The target is a tail assembly chaperone from Serratia fonticola, or possibly one domain of it.

Target sequence: MSDTTEGDLEKLLSTREIEVGKEKLTIREYSLIDSLALYQVIDPFIEALAEVMKASEMPDVEQVRAVMAEHKERIPELIGRAIDRPAAWVAKLSAADSLILIDWWWVLNRAFFIGAATRKIRATQGNKEK

The starting minibinder, 93 residues long: MPPPSKYRKTVKVGDHTLHLMADLDEGVFEFRVDDGKIYRAPLNIKRSDRVITLKQLQAQEAELKESDEYSEDDIREILLAIVMFLDRVLMRR

Backbone model:
Amino acid sequence: MSDTTEGDLEKLLSTREIEVGKEKLTIREYSLIDSLALYQVIDPFIEALAEVMKASEMPDVEQVRAVMAEHKERIPELIGRAIDRPAAWVAKLSAADSLILIDWWWVLNRAFFIGAATRKIRATQGNKEK
Amino acid sequence: MPPPSKYRKTVKVGDHTLHLMADLDEGVFEFRVDDGKIYRAPLNIKRSDRVITLKQLQAQEAELKESDEYSEDDIREILLAIVMFLDRVLMRR
Repeated sequence: MSDTTEGDLEKLLSTREIEVGKEKLTIREYSLIDSLALYQVIDPFIEALAEVMKASEMPDVEQVRAVMAEHKERIPELIGRAIDRPAAWVAKLSAADSLILIDWWWVLNRAFFIGAATRKIRATQGNKEK
Repeated sequence: MPPPSKYRKTVKVGDHTLHLMADLDEGVFEFRVDDGKIYRAPLNIKRSDRVITLKQLQAQEAELKESDEYSEDDIREILLAIVMFLDRVLMRR
């Protein structure tokens, strides 16, 4: 008989522990609550990602980094939500520490962003112009 | 022209060269760093999935750590390259 505990159900979302500088951080996959909290903030980033995906298949690393650079004011807030830290804390990290954090955050949460961009593309293609 | 069933890519990761191959017909993913060991894993090719799961990446991370040949930075960059390669391959099918 297999036994599924409530602890197993509470771990439906992936996490990743990393060390950045002397800090130990836990990066979370966005929950439903996170996605709702972020939906108004992420729209310009998702639109830019959707435009890249219309022109190419999947974004590569450099394309994602370019979109992040275009929306640099919003990135610390997005990352901060996943690690439970203020955006200002994220914005003060060294370049080397930022790269470690950004890479793992993207690995964990890229499906959320790609999915949102895909839905944006479908909505644009399905809408009738006025 | 039909899309190929086998995909290959070579990526620089720090001072290493990463060789990637995905075979959609056989459902296999392989990678090799420099002239090292070939790592092989099953490739989940469900039609609805466009990205690989974190669980699959964790298995590859464990194998790289077990080898004790790569820095944490190298392993992170290898895994990022793997996920971006496989997501692209799965999207094209």

The site is mostly helical. It mixes nonpolar target residues such as V61, W104 and L108 with charged ones such as R16, D103 and R110, and includes a loop from E57 to D60. The binder meets it mainly through helix 2, with some help from helix 1.

Every structure and binding outcome here is computed, and none is measured. Each design adds substitutions to the baseline, the best binder so far.

## Design 1: R88F

Is binding gained or reduced with R88F?

Prediction: Gained, by a wide margin. On binder helix 2, R88 lies against target M58 and hydrogen-bonds to its backbone. Phenylalanine instead nestles among target M53, P59 and I114, a nonpolar patch that probably suits a ring better than a charge. The binder also shifts: its R50 pairs with target E29 and its F85 meets target M58, while its I52 loses a backbone hydrogen bond to target R110. This design becomes the baseline.

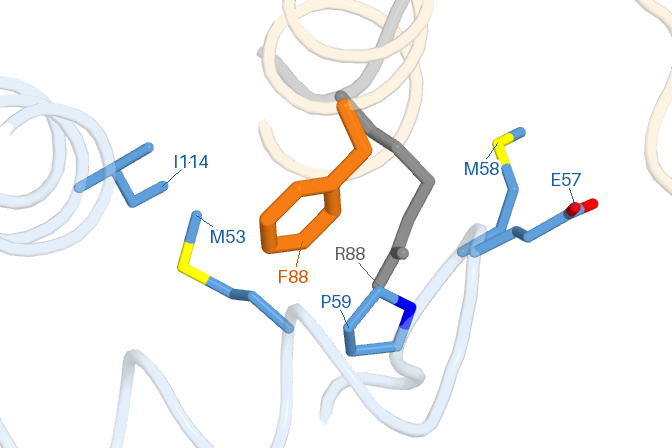
R88F near target M53, M58, P59 and I114, with the old binder overlaid on the new pose, the old side chain gray, the new one orange and target residues blue. Throughout, dashed lines are the polar contacts of just the one model drawn; the text goes by what most predictions agree on, which may be fewer bonds.

## Design 2: R50K and F88M

Can I make R50K and F88M without losing binding?

Prediction: No, binding likely drops. Lysine at binder loop position 50 keeps the salt bridge to target E29, and methionine at 88 still reaches the nonpolar patch, adding target M58. A flexible chain may fill that patch less well than a ring, but either substitution could be responsible. Neither is kept.

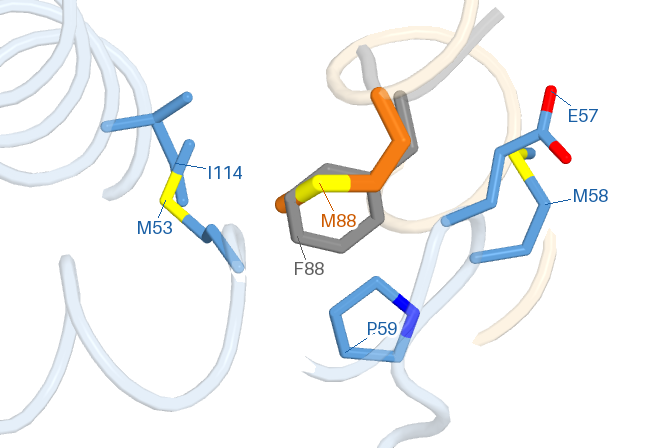
F88M beside target M53, M58, P59 and I114.

## Design 3: L54F and E61D

What is the binding outcome of L54F with E61D?

Prediction: Severely impaired binding. Both lie on binder helix 1. Phenylalanine touches target S14 and L108 just as leucine does, while the shorter aspartate gives up the salt bridge to target R16 and only grazes it. Lost reach is a plausible cause, though the added bulk at 54 may also matter. The baseline stands.

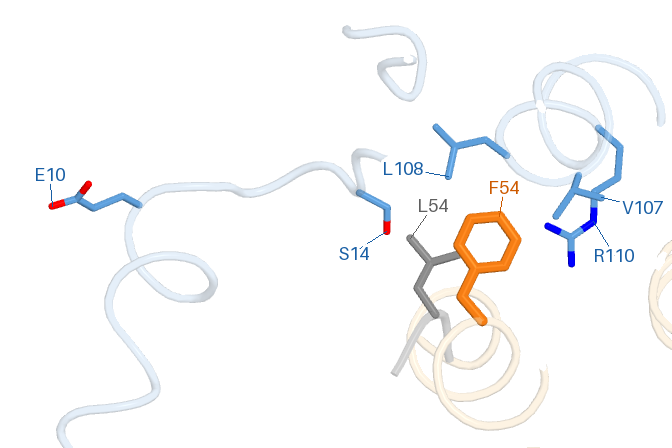
L54F with target S14, V107, L108 and R110.

## Design 4: R50K and L80M

How would R50K and L80M change the interaction with the target?

Prediction: They would weaken it. Binder K50 again pairs with target E29. On helix 2, methionine retains leucine's contacts with target V61, D103 and V107 and extends to W106. These contacts offer no clear reason for the decline, and the pair is dropped.

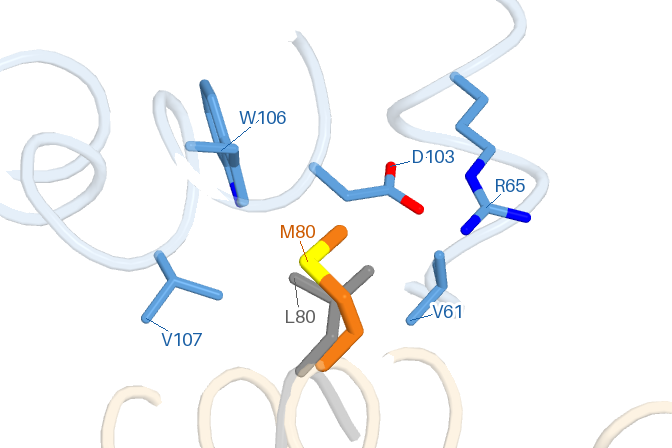
L80M among target V61, D103, W106 and V107.

## Design 5: R76W

Does R76W improve binding to the target?

Prediction: No, it makes binding much worse. R76, on binder helix 2, rests against target I100 and W104 and forms a salt bridge with D103. Tryptophan hydrogen-bonds to target D103 and touches W104 and V107, but cannot pair charges. Its bulk may also disturb its neighbours, since binder L79 leaves target W104 and binder E61 loses its bridge to target R16. Arginine stays.

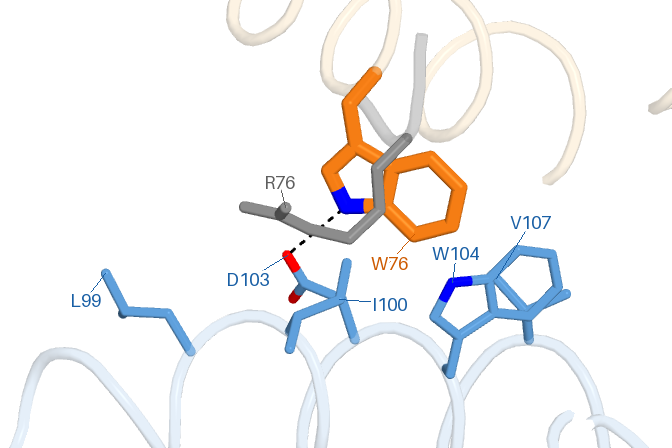
R76W against target I100, D103, W104 and V107.

## Design 6: R50K and R76I

Is binding gained or reduced with R50K and R76I?

Prediction: Reduced. Isoleucine still touches target D103 and W104, but loses the salt bridge and the contact with I100. Lysine preserves the pairing with target E29. The missing charge at 76 is a reasonable suspect, although R50K is never tested alone and may share the blame. Neither carries forward.

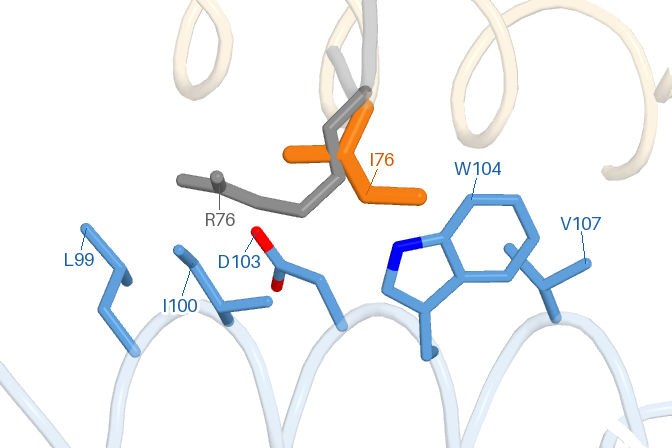
R76I near target I100, D103 and W104.

## Design 7: L80R

Can I introduce L80R without worrying about losing binding?

Prediction: No, binding likely drops sharply. Binder L80 sits against target V61, D103 and V107, and with arginine there the binder cannot be placed reliably on the target. A long, charged side chain presumably fits poorly in this partly nonpolar space, even with an aspartate nearby. Leucine is retained.

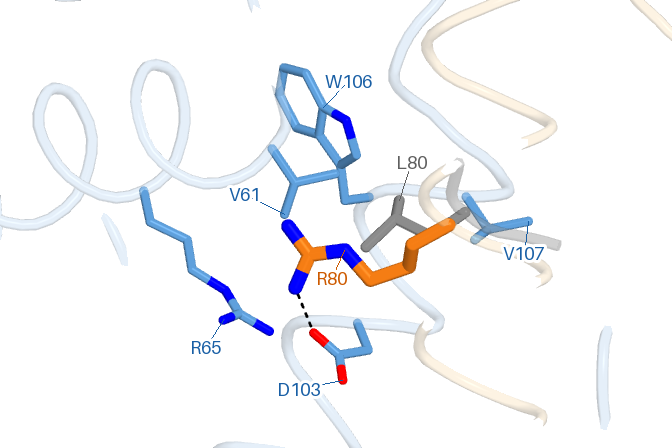
L80R with target V61, R65, D103 and V107.

## Design 8: L54I

How is binding best described after L54I?

Prediction: Essentially unchanged. Isoleucine keeps the helix 1 contact with target S14 but lets go of L108, and binder R50 loses its salt bridge to target E29. This suggests that neither lost contact is crucial. With no clear gain, the baseline keeps leucine.

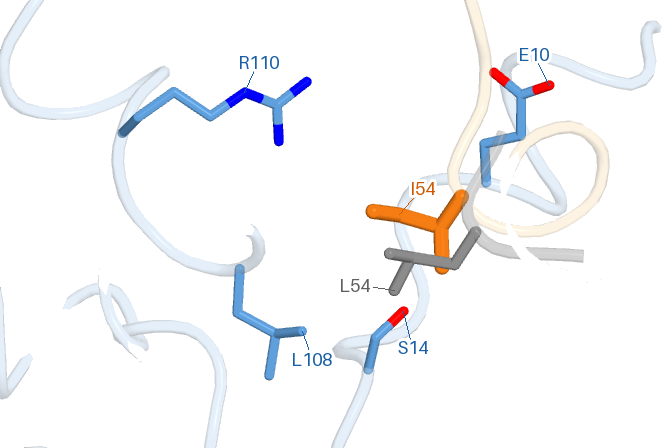
L54I beside target S14 and L108.

## Design 9: S5T and M91L

How would S5T and M91L alter the interaction?

Prediction: They would strengthen it. Binder loop position 5 has no lasting target contact with either residue. On helix 2, M91 leans on target M53, whereas leucine lightly brushes M53, I114, T118 and R122. Leucine may suit the rim of the nonpolar patch, but the contacts explain little and neither substitution is isolated. Both join R88F in the baseline.

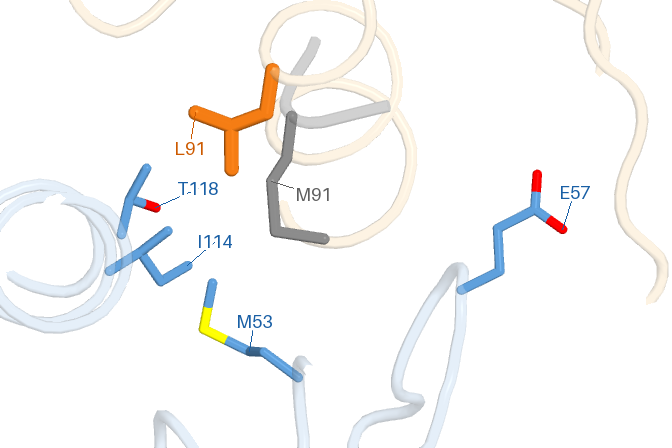
M91L near target M53, E57, I114 and T118.

## Design 10: V83G

Does V83G improve binding?

Prediction: No, it makes binding far worse. Binder V83 presses against target R110. Glycine makes a backbone hydrogen bond to that residue instead, and binder R92 loses its packing against target E57. Removing the side chain probably leaves a gap, and glycine may also loosen helix 2. Valine stays.

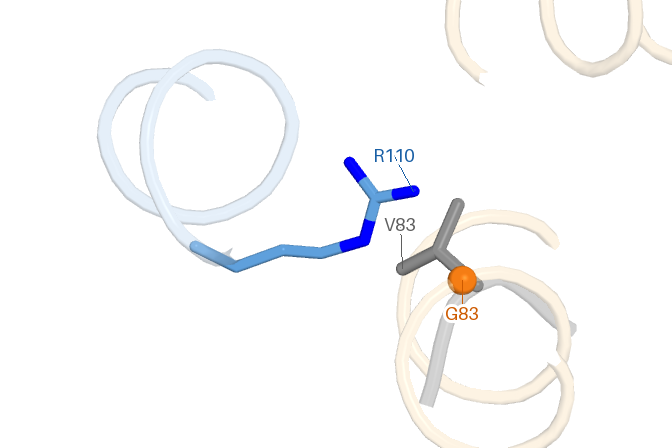
V83G next to target R110.

## Design 11: D87Q and F88M

Is binding gained or reduced with D87Q and F88M?

Prediction: Greatly reduced. On binder helix 2, D87 forms a salt bridge with target R110. Glutamine replaces it with a hydrogen bond and also touches target A111 and I114, while methionine at 88 loses target M53. The new contacts apparently cannot make up for the charge pair, the ring, or both. The baseline is unchanged.

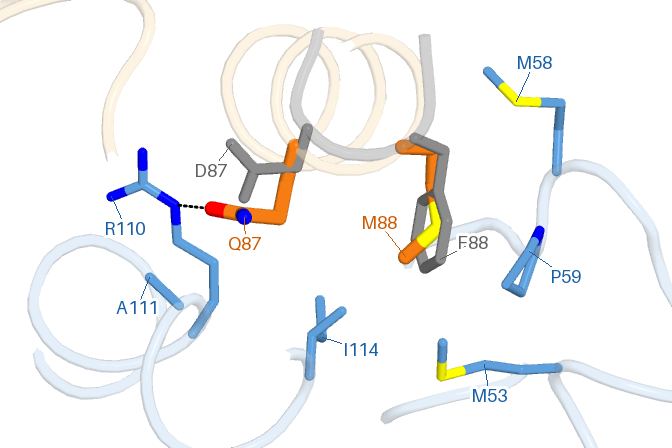
D87Q and F88M with target M53, M58, P59, R110, A111 and I114.

## Design 12: E66K and V83G

Can I combine E66K and V83G without losing binding?

Prediction: No, binding likely falls. Position 66 on binder helix 1 makes no consistent target contact before or after, and glycine at 83 scarcely reaches target R110. The decline agrees with that of V83G alone, though the contacts do not clearly show why it is smaller. Both are discarded.

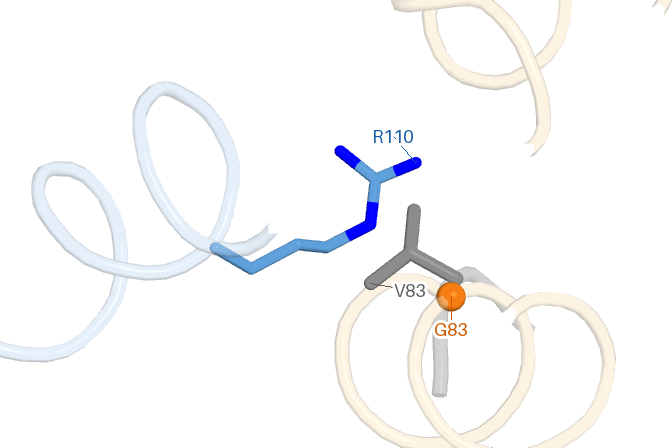
V83G and target R110.

## Design 13: E26K and E77K

What is the binding outcome of E26K with E77K?

Prediction: Improved binding. Binder loop residue E26 has no stable target contact, and E77 on helix 2 only skims target R65. Neither lysine engages the target steadily, though binder M84 gains a contact with target D60. Direct contacts hardly explain the gain. A more positive binder may complement acidic target residues such as D60 and D103, but the credit belongs to the pair. Both enter the baseline.

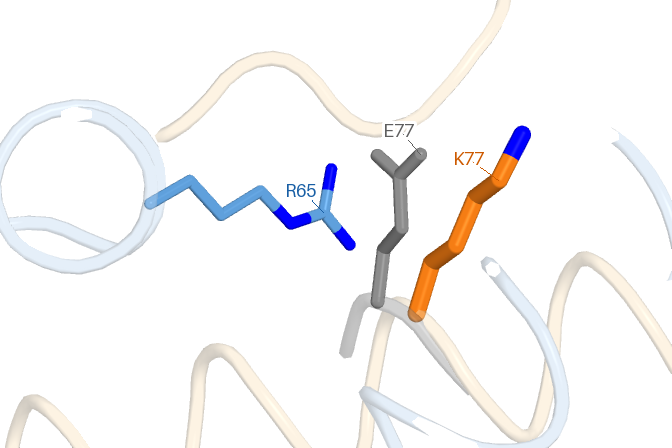
E77K near target R65.

## Design 14: A81N

How would A81N change the interaction with the target?

Prediction: It would weaken it. Binder A81, on helix 2, has no persistent target contact, and asparagine just grazes target V61. Contacts are even added elsewhere, between binder L80 and target W106 and V107, so they do not account for the loss. Asparagine's weaker preference for helices might. Alanine remains.

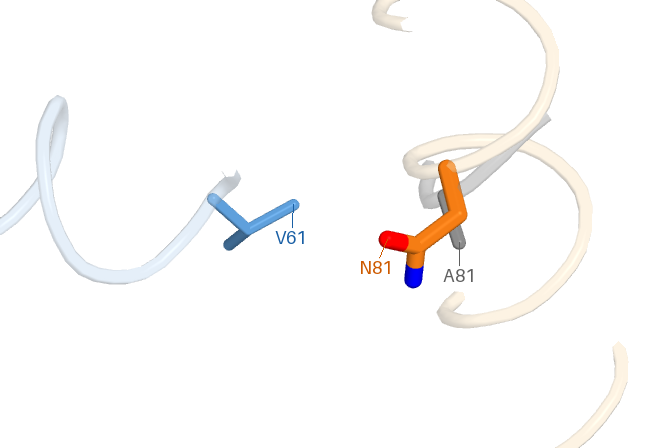
A81N beside target V61.

## Design 15: P42K and E69K

Do P42K and E69K improve binding to the target?

Prediction: No, they make it worse. Binder position 42, on strand 4, and position 69, in a loop, lack stable target contacts before and after. The cause is unclear and may lie in the binder's own fold. Extra positive charge is evidently no general recipe, and neither substitution is kept.

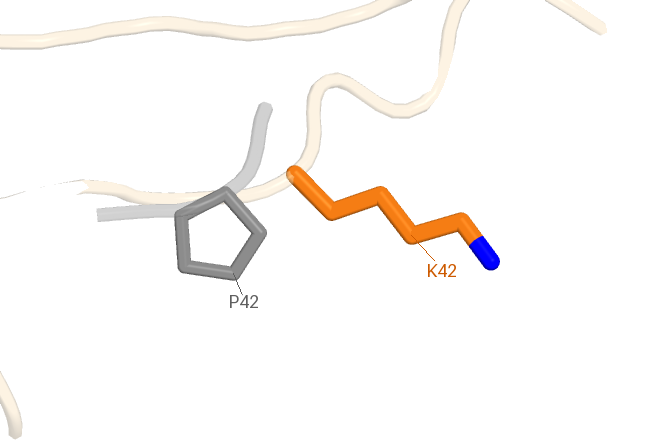
P42K, with no target residue near enough to draw.

## Design 16: Q58E

Is binding gained or reduced with Q58E?

Prediction: Neither; it is about the same. Position 58 on binder helix 1 makes no lasting target contact as glutamine or glutamate. Nearby, binder L54 trades target L108 for R16 and W104, with little apparent consequence. The baseline keeps glutamine.

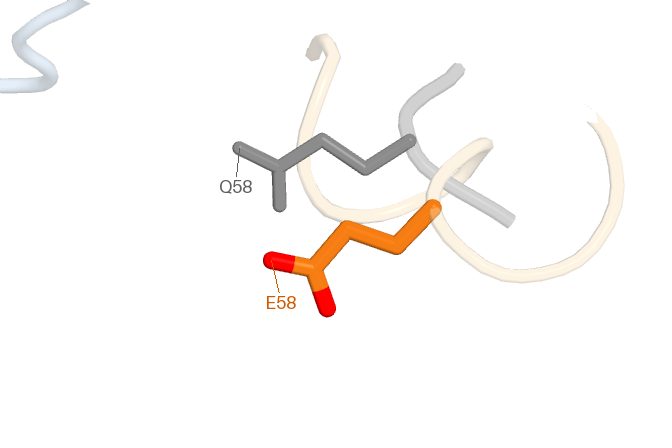
Q58E, with no target residue within drawing range.

## Design 17: R76E and F88M

Can I make R76E and F88M without worrying about binding?

Prediction: No, binding likely falls steeply. In the baseline, binder R76 pairs with target D103 and binder F88 covers the nonpolar patch. The variant finds no dependable placement, so its contacts cannot be read. Glutamate would plausibly repel target D103, and losing the ring may add to the damage. Both are dropped.

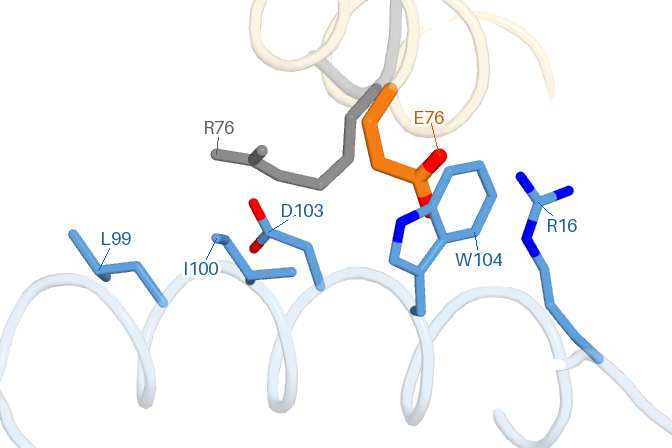
R76E overlaid on the earlier design's pose, near target R16, I100, D103 and W104.

## Design 18: A81N and V83G

How is binding best described with A81N and V83G together?

Prediction: Impaired. Asparagine brings only a faint touch on target V61, glycine gives up most of valine's contact with target R110, and binder R92 again stops resting on target E57. Each substitution is also unfavorable alone, and both may destabilize helix 2. The baseline holds.

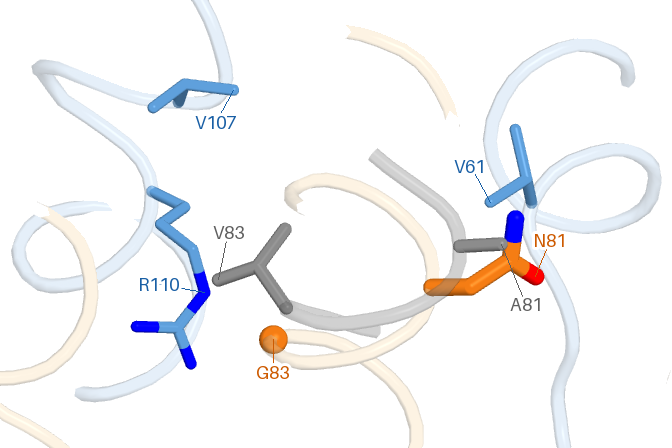
A81N and V83G with target V61, V107 and R110.

## What does this target want from a binder?

The best overall is design 13, which carries S5T, E26K, E77K, R88F and M91L and is predicted to bind far better than the starting binder.

Final sequence: MPPPTKYRKTVKVGDHTLHLMADLDKGVFEFRVDDGKIYRAPLNIKRSDRVITLKQLQAQEAELKESDEYSEDDIRKILLAIVMFLDFVLLRR

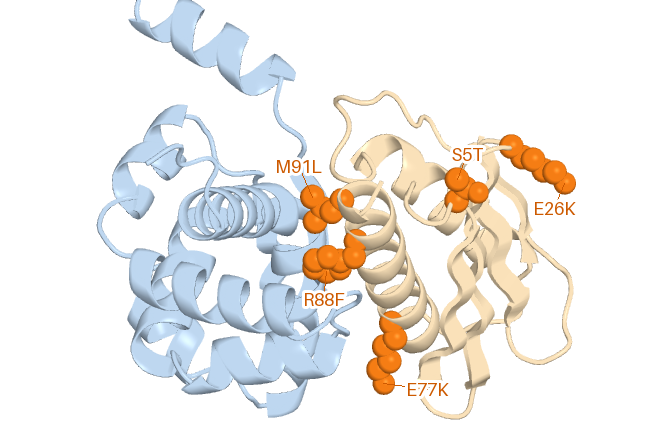
The whole final complex, with the target pale blue, the binder pale orange and side chains that differ from the start as orange spheres.

The predictions favor an interface carried by binder helix 2. The clearest gain comes from phenylalanine at 88, facing target M53, M58, P59 and I114. Nonpolar side chains also suit binder position 80, where leucine meets target V61, and 83, where valine meets target R110.

Around this packing, the favored design keeps matched charges: binder R76 with target D103, binder D87 with target R110, and binder E61 with target R16. The case for R76 is the most direct, since the other two are changed only alongside another substitution. Binder position 54 tolerates isoleucine and 58 tolerates glutamate, while S5T with M91L and E26K with E77K are supported only as pairs.

The predictions argue against arginine at binder position 80, asparagine at 81, glycine at 83 and loss of the positive charge at 76. Methionine at 88 and lysine at 50 appear only in poorer designs, though never alone. Additional contacts often accompany weaker predicted binding, so matching each side chain's shape and charge to its patch looks more useful than simply touching more of the target.